Tuning a minibinder against a DUF3127 domain protein

The target was a DUF3127 domain-containing protein from a Flavobacteriales bacterium. Its binding site combined a set of strands bearing aromatic and basic side chains, a short loop between strands, and the tip of an acidic C-terminal tail.

Target sequence: MEISGKITKIFDLKAFDSGFQLREFVVTTNEQYPQPLSMRFVNERCNILESFSEGDDVTAYCDIRGREYNGRYFVNLQAWKMEKLSQEQPTDDLLADEIPPQSNDVLLEESQEEDDLPF

Starting binder, a helical design of 88 residues: SKIMRLIALRLAERLLRELNELERSDERSNEALAKIVESFIREAERNGLYRLARRFRRVLNQAKGYDFDVAIGVMKALAKVVIKALSQ

Structure prediction before any mutation:
Amino acid sequence: MEISGKITKIFDLKAFDSGFQLREFVVTTNEQYPQPLSMRFVNERCNILESFSEGDDVTAYCDIRGREYNGRYFVNLQAWKMEKLSQEQPTDDLLADEIPPQSNDVLLEESQEEDDLPF
Amino acid sequence: SKIMRLIALRLAERLLRELNELERSDERSNEALAKIVESFIREAERNGLYRLARRFRRVLNQAKGYDFDVAIGVMKALAKVVIKALSQ
């Protein structure tokens, strides 16, 4: 799903002890009644946000995730790609903005040796 | 000890299997996730694996502040780290 708007907030990277990474941000839609939509990148895709700033006009490409809790239903937006709405001077070429959807669900982004037996 | 290492490995492998099964099931909830991880924590404690149990408890408490897709990703990652560390 594609959502266009302005980045109104970027939160700090959250790194869990497991090596899992999460970075939350908000895209506010450009509508008569703007909607602040919380989104996130996970793991290596958190690096995508390094190329963006609050105030940028973007299109975010998200998977819609739903869950149920105590009879209540919730929606989360997990981004896998983002593009600036106006493409100005890319430093190298447009390939820097091209992040294909690929299998990057591996949470072993650092090589983990046998680190510790006194778990 | 070699025995405690083998027990820890077996427990972590079982945990990862149960988490994968939960992820594929219709009961994908943080309550179901916590039940599975807490069972692992209790088994680790029963076997004297107190540091392992404490690490999983701490990470579970952090993960429960997030939706299921994040929380299960966090807990699966921790199980995989433990399996990798103990398989060598």

At the outset, the binder's Q62, Y66, V70 and V74 lay against a patch formed by the target's F16, F20 and L22. Binder R58 and D67 made salt bridges with target D17 and R40, and several binder residues gathered around the target's last residue, F119. All structures and effects here come from a prediction model, not from measurement, and real binding may differ. Each variant was built on and compared with the best design up to that point, called the reference.

1. The first variant combined R58K, G73N and L78W, and it was predicted to bind much worse. In the reference, R58 paired with the target's D17, G73 grazed its F20, and L78 rested on its S18. The variant could not be placed reliably on the target. Lysine kept the charge at 58, while the other swaps added bulk to helix 4, so crowding was a plausible cause.

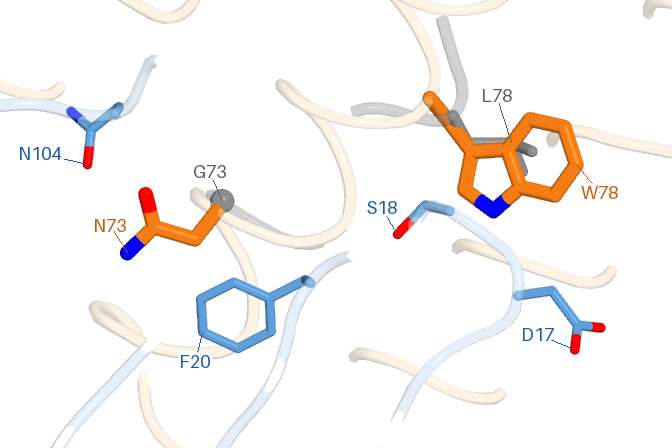
Binder swaps L78W and G73N near target D17, S18 and F20, with old side chains in gray, new ones in orange and target residues in blue. The close-ups each come from a single predicted structure, whose polar contacts are dashed; the text follows the consensus of the predictions, so the two can differ.

2. With L52M and V74E, the design was expected to be a far weaker binder. L52 had only brushed the target's F119, but V74 sat against target F16 and F20 and made a backbone hydrogen bond with S18. No dependable complex emerged. Burying a carboxylate beside aromatic rings is costly, which made V74E the likelier culprit, although it was not tested alone.

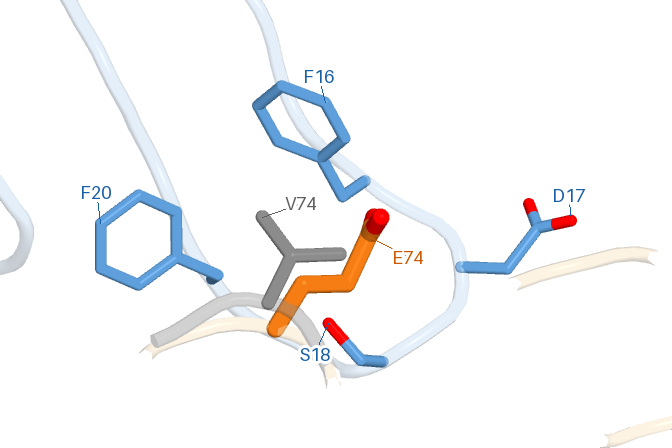
Binder swap V74E among target F16, D17, S18 and F20.

3. The pair R28Q and L78Q had a positive predicted effect. In a binder loop, R28 had made no lasting contact, whereas Q28 hydrogen-bonded to the target's R67. Removing a positive charge near that arginine may also have helped. Binder Q78 lay on target S18 as the leucine had. The binder shifted, and its Q62 now packed against target D17 and hydrogen-bonded to it, backbone included. Both swaps entered the reference.

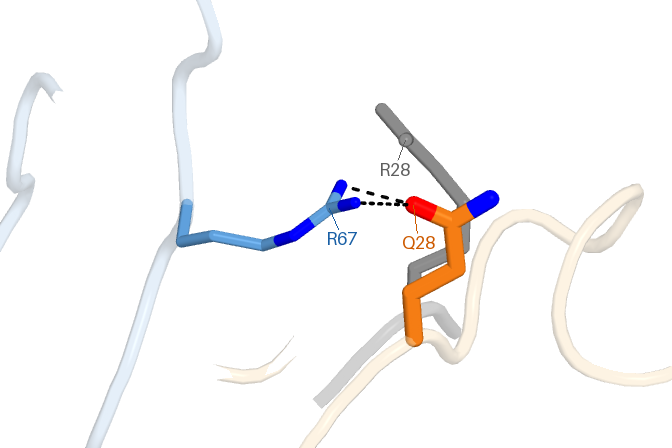
Binder swap R28Q beside target R67.

4. Next came L49R and F68M, which the calculation strongly disfavored. The binder's L49 had been lying against the target's F119, and its F68 against the target's R67. The variant had no trustworthy docked position. One swap put a charge at a greasy contact and the other removed a ring of the kind that packs well against arginine, so either could have done the damage.

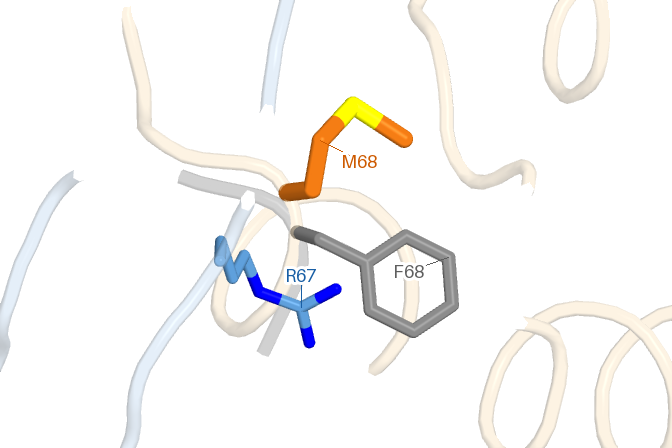
Binder swap F68M beside target R67.

5. G73V with A85D made the design much less likely to bind, by the model. Both sites were on helix 4 and made only glancing contact, G73 with target F20 and L108, and A85 with target L117. The model found no convincing fit for the variant. Valine may have needed more room than position 73 offered, and aspartate brought negative charge toward an already acidic tail.

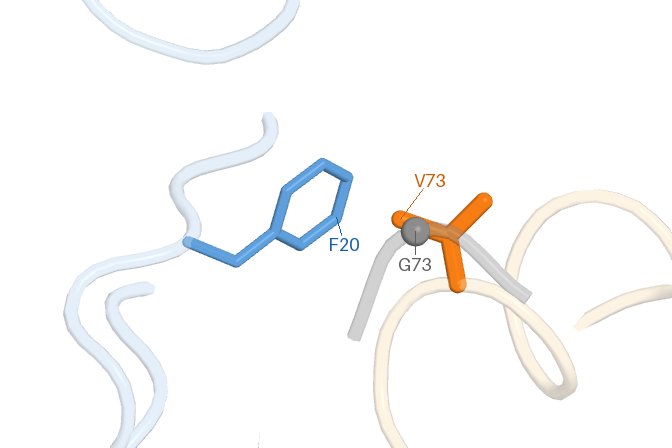
Binder swap G73V next to target F20.

6. The variant carrying D67L and L86H was predicted to bind far worse, and its placement was uncertain. The binder's D67 had formed a salt bridge with the target's R40, which leucine cannot do. L86 had only skimmed target P118, so losing the charge pair seemed the more probable explanation.

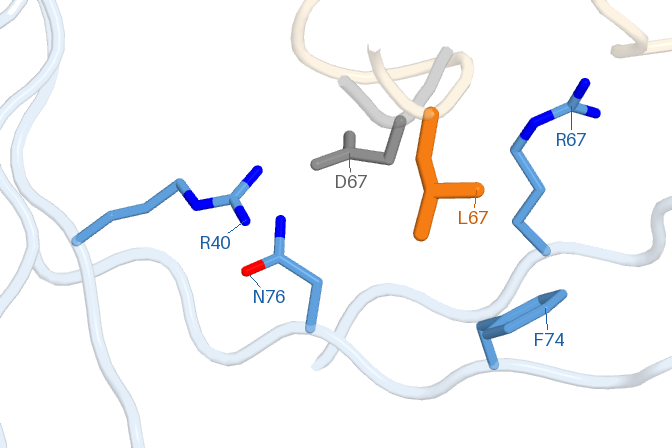
Binder swap D67L with target R40, R67, F74 and N76.

7. For R55N, D67S and K80W together, the predicted effect was strongly negative. R55 had hydrogen-bonded to the backbone of target D17 and leaned on target D115, while K80 had just reached target L108. No reliable complex was obtained. Serine, like leucine before it, removed the charge that paired binder D67 with target R40, but the companion swaps could also have contributed.

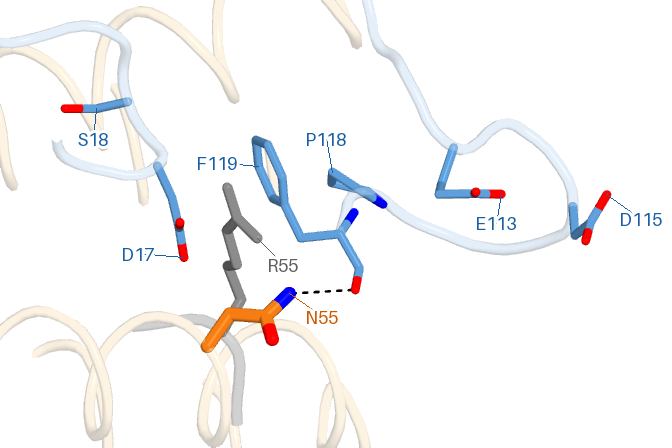
Binder swap R55N near target D17, S18, D115 and P118.

8. Y66K and K84Y gave what was expected to be a much weaker binder, with no well-defined position on the target. The ring of Y66, in the loop before helix 4, had covered target F16 and L22, and a flexible, charged lysine was probably a poor substitute. K84 had made only slight contact with target E110.

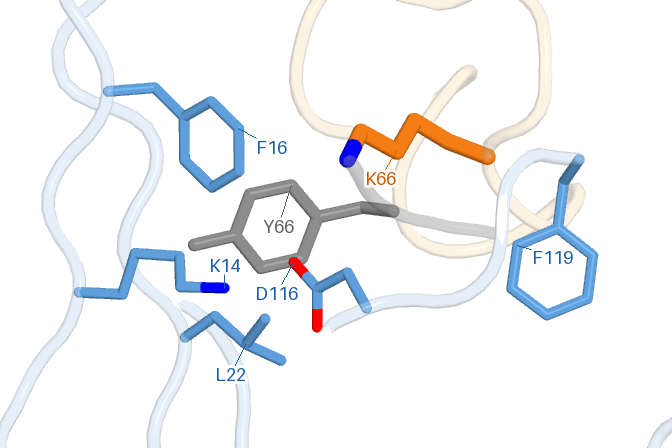
Binder swap Y66K near target K14, F16 and L22.

9. The swaps L52E and Q78A were favored by the calculation. L52 had packed against target P118, but E52 made no persistent contact, and A78 only grazed the target's S18 where glutamine had rested on it. These thinner contacts did not explain the gain. The binder shifted again, so perhaps a smaller residue at 78 let it settle more comfortably against the S18 loop. Both swaps were kept.

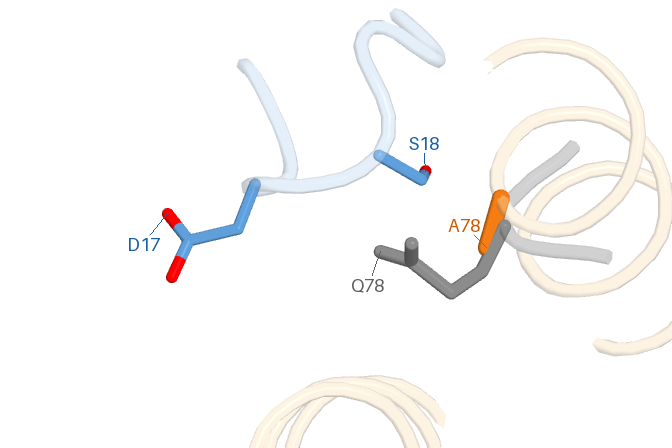
Binder swap Q78A beside target D17 and S18.

10. Introducing Q62K and D69I left the design far less likely to bind, by the model. Q62 had packed on target F16 and D17 and hydrogen-bonded to the latter, while D69 had formed salt bridges with target R65 and R67. The variant could not be docked with any certainty. Lysine cannot both donate and accept hydrogen bonds as glutamine does, and isoleucine offers arginines no counter-charge, so both losses may have mattered.

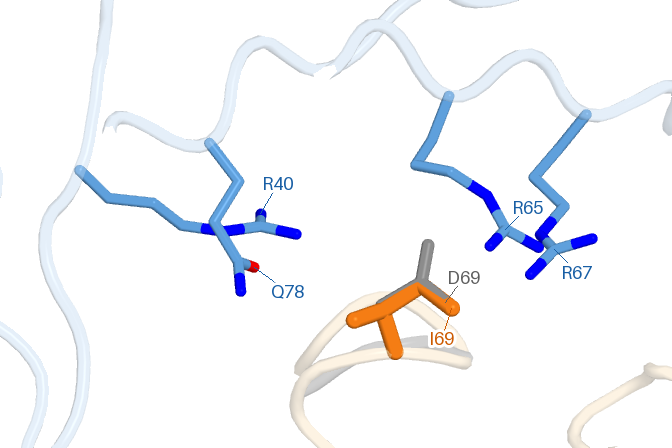
Binder swap D69I, laid onto the earlier design's pose, with target R40, R65, R67 and Q78.

11. A variant with S39G, R55K and V70I was predicted to bind better. V70 had been packing on target R40, and the slightly longer isoleucine reached target F20 and L22 as well. Position 39 stayed clear of the target, and K55 gave up the arginine's faint contact with target D17. The pose moved, and binder D67 no longer packed on target N76. Better filling of the hydrophobic patch was the most natural reading, though V70I was not isolated. All three swaps were carried forward.

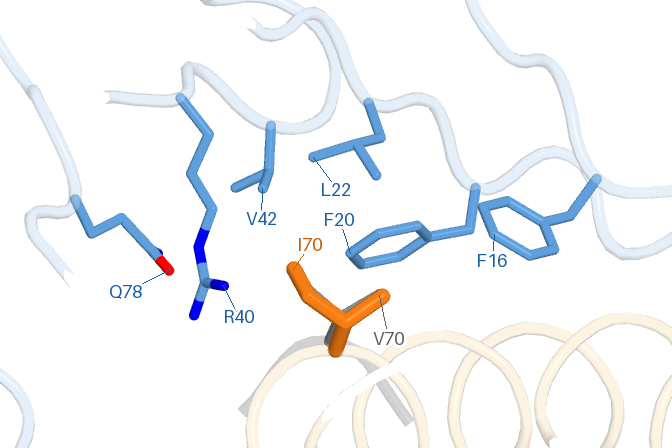
Binder swap V70I among target F16, F20, L22, R40 and V42.

12. With E52I and K55F, the design was expected to be a stronger binder. Neither of the old charged side chains on helix 3 had kept hold of the target. Now I52 packed against target F119, and F55 lay against target D17 and P118, linking the short loop to the tail. Nonpolar side chains appeared to suit the proline and phenylalanine at the tail's tip. Binder Q28 also gained packing on target R67, and this variant became the reference.

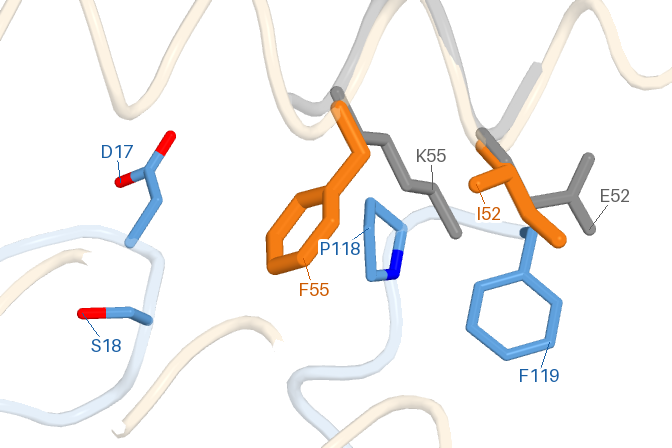
Binder swaps K55F and E52I, with the old binder laid onto the new pose, near target D17, S18, P118 and F119.

13. Two methionine swaps, I52M and I70M, were heavily disfavored by the calculation. M52 lost the isoleucine's contact with target F119. M70 retained target F20, L22 and R40 and extended to V42, and binder S29 and E31 picked up contacts with target Y69. However, the salt bridge from binder D69 to target R65 disappeared, as did the packing of binder A77 on target S18. The new contacts apparently did not make up for those lost.

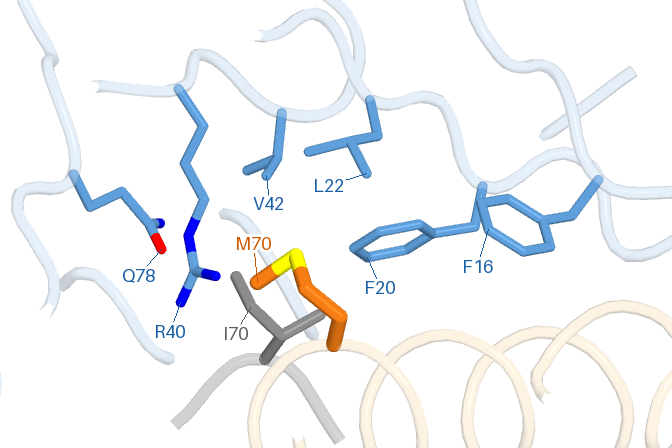
Binder swap I70M among target F20, L22, R40 and V42.

14. I70V and A78L restored two starting residues, and the predicted effect was large and negative. V70 touched target F16, L22 and R40 but not F20, which isoleucine had reached. L78 pressed on target S18, while binder V59 and A77 lost that serine and F55 lost target D17. The leucine may have propped helices 3 and 4 away from the loop, although the smaller residue at 70 could have shared the blame.

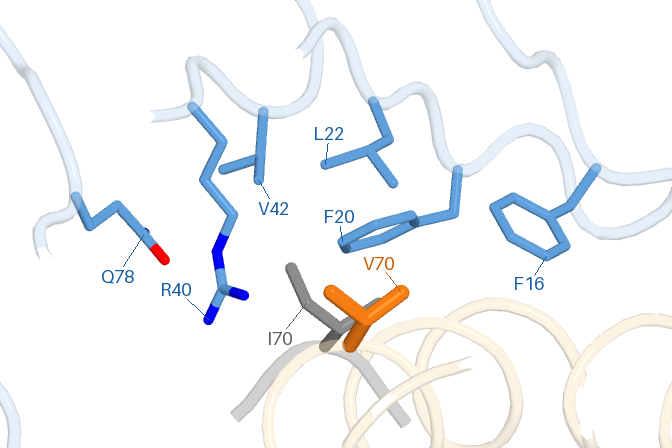
Binder swap I70V among target F16, F20, L22 and R40.

15. The combination of F55T and K76R was predicted to bind worse. Threonine kept neither of the phenylalanine's contacts, with target D17 and P118, and binder position 76 stayed off the target with either side chain. Packing of binder Q28 on target R67 and of binder V59 on target S18 also went. The loss of the ring at 55 was the likelier cause.

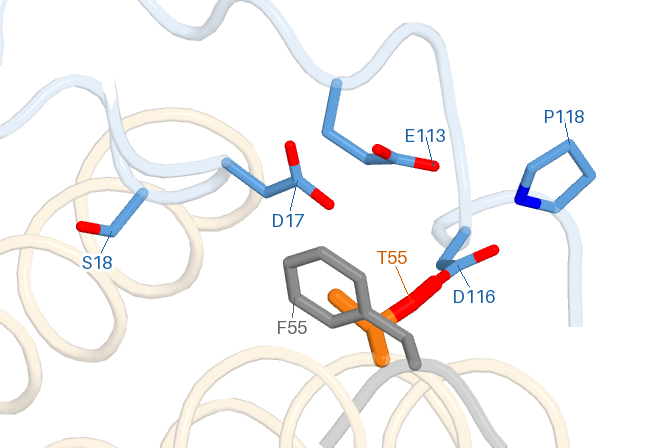
Binder swap F55T near target D17, S18 and P118.

16. A63L together with A78R was expected to make a far weaker binder. The alanines had been in light contact with the target, A63 with F16 and A78 with S18. With both enlarged, the model gave no credible arrangement. This fitted the idea of limited space by the S18 loop, though the leucine might equally have crowded F16.

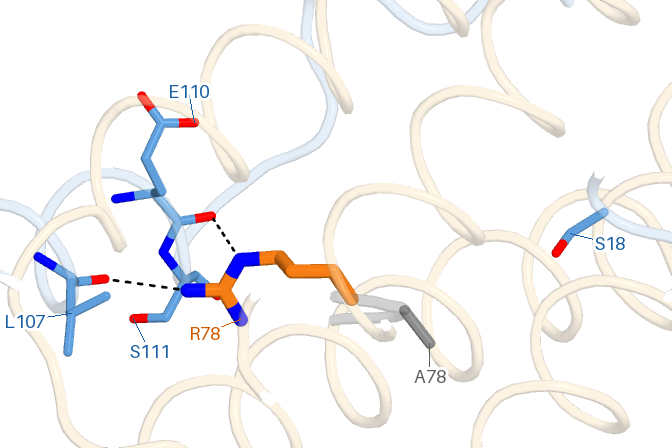
Binder swap A78R near target S18, L107, E110 and S111.

17. Swapping the loop neighbors, Y66W and D67H, made binding much less likely, by the model. Y66 had covered target F16 and L22, and D67 had paired with target R40. The variant's position on the target was unresolved. Tryptophan preserved aromatic character but may have been too large, while histidine, like the earlier replacements at 67, lacked the negative charge.

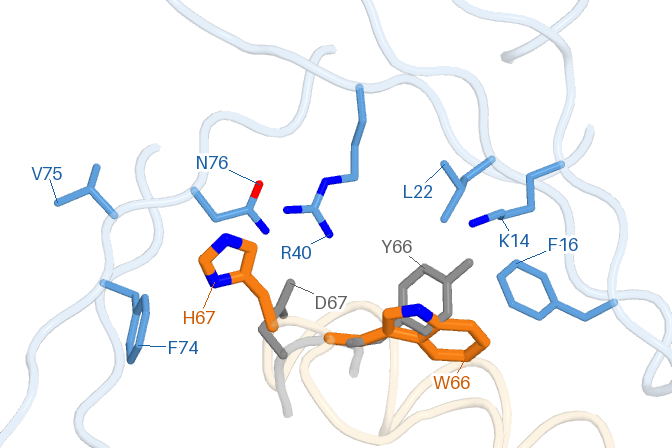
Binder swaps Y66W and D67H near target K14, F16, L22 and R40.

18. The calculation strongly disfavored Q62R, F68Q and A77F in combination, and yielded no secure complex. The swaps replaced the glutamine that hydrogen-bonded to target D17, removed the ring lying on target R67, and put a large ring where A77 had fitted against target S18. Any of these could have accounted for the result.

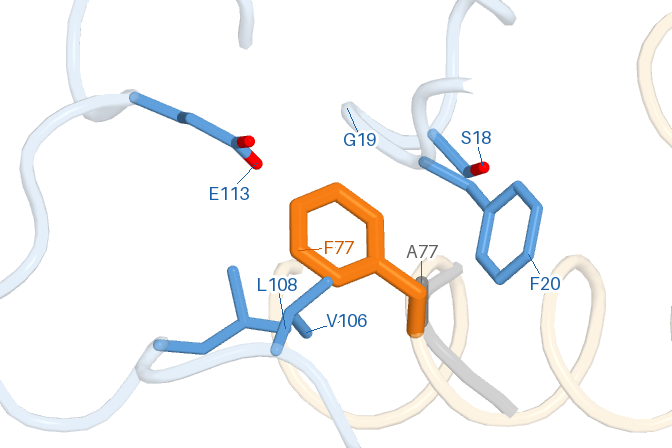
Binder swap A77F, laid onto the earlier design's pose, near target S18, G19 and F20.

The best design overall was variant 12, which differed from the start by R28Q, S39G, L52I, R55F, V70I and L78A. It was predicted to bind far better than the starting design, and the model was confident in its interface.

Final binder: SKIMRLIALRLAERLLRELNELERSDEQSNEALAKIVEGFIREAERNGLYRIARFFRRVLNQAKGYDFDIAIGVMKAAAKVVIKALSQ

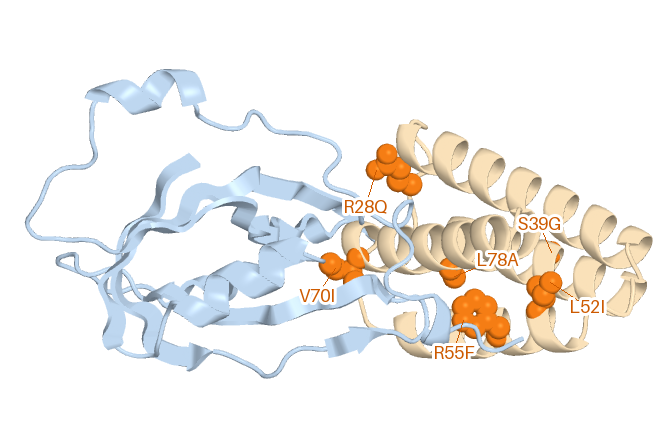
The final complex, with the target in pale blue, the binder in pale orange and side chains that differ from the start as orange spheres.

Because the swaps always came in groups, the preferences at single positions are inferences. For the target's F16, F20 and L22, the predictions favored a fitted, largely nonpolar cover of binder Y66, I70 and V74. For the target's arginines, they favored acidic partners, with binder D67 facing R40 and D69 facing R65 and R67, joined at R67 by binder F68 and a neutral Q28. At the target's D17 and S18, they favored binder R58 for a salt bridge, Q62 for hydrogen bonds, V59 for packing and small alanines at 77 and 78. At the tail, they favored binder F55 against P118, and I52 alongside R51, V82, A85 and L86 around F119.

The changes to avoid, by these predictions, were removing the acids at binder 67 or 69, placing a charge at 66 or 74, and exchanging Q62 for a basic residue. Variants with methionine at 52 or 70, or with added bulk at 63, 73, 77 or 78, were also disfavored.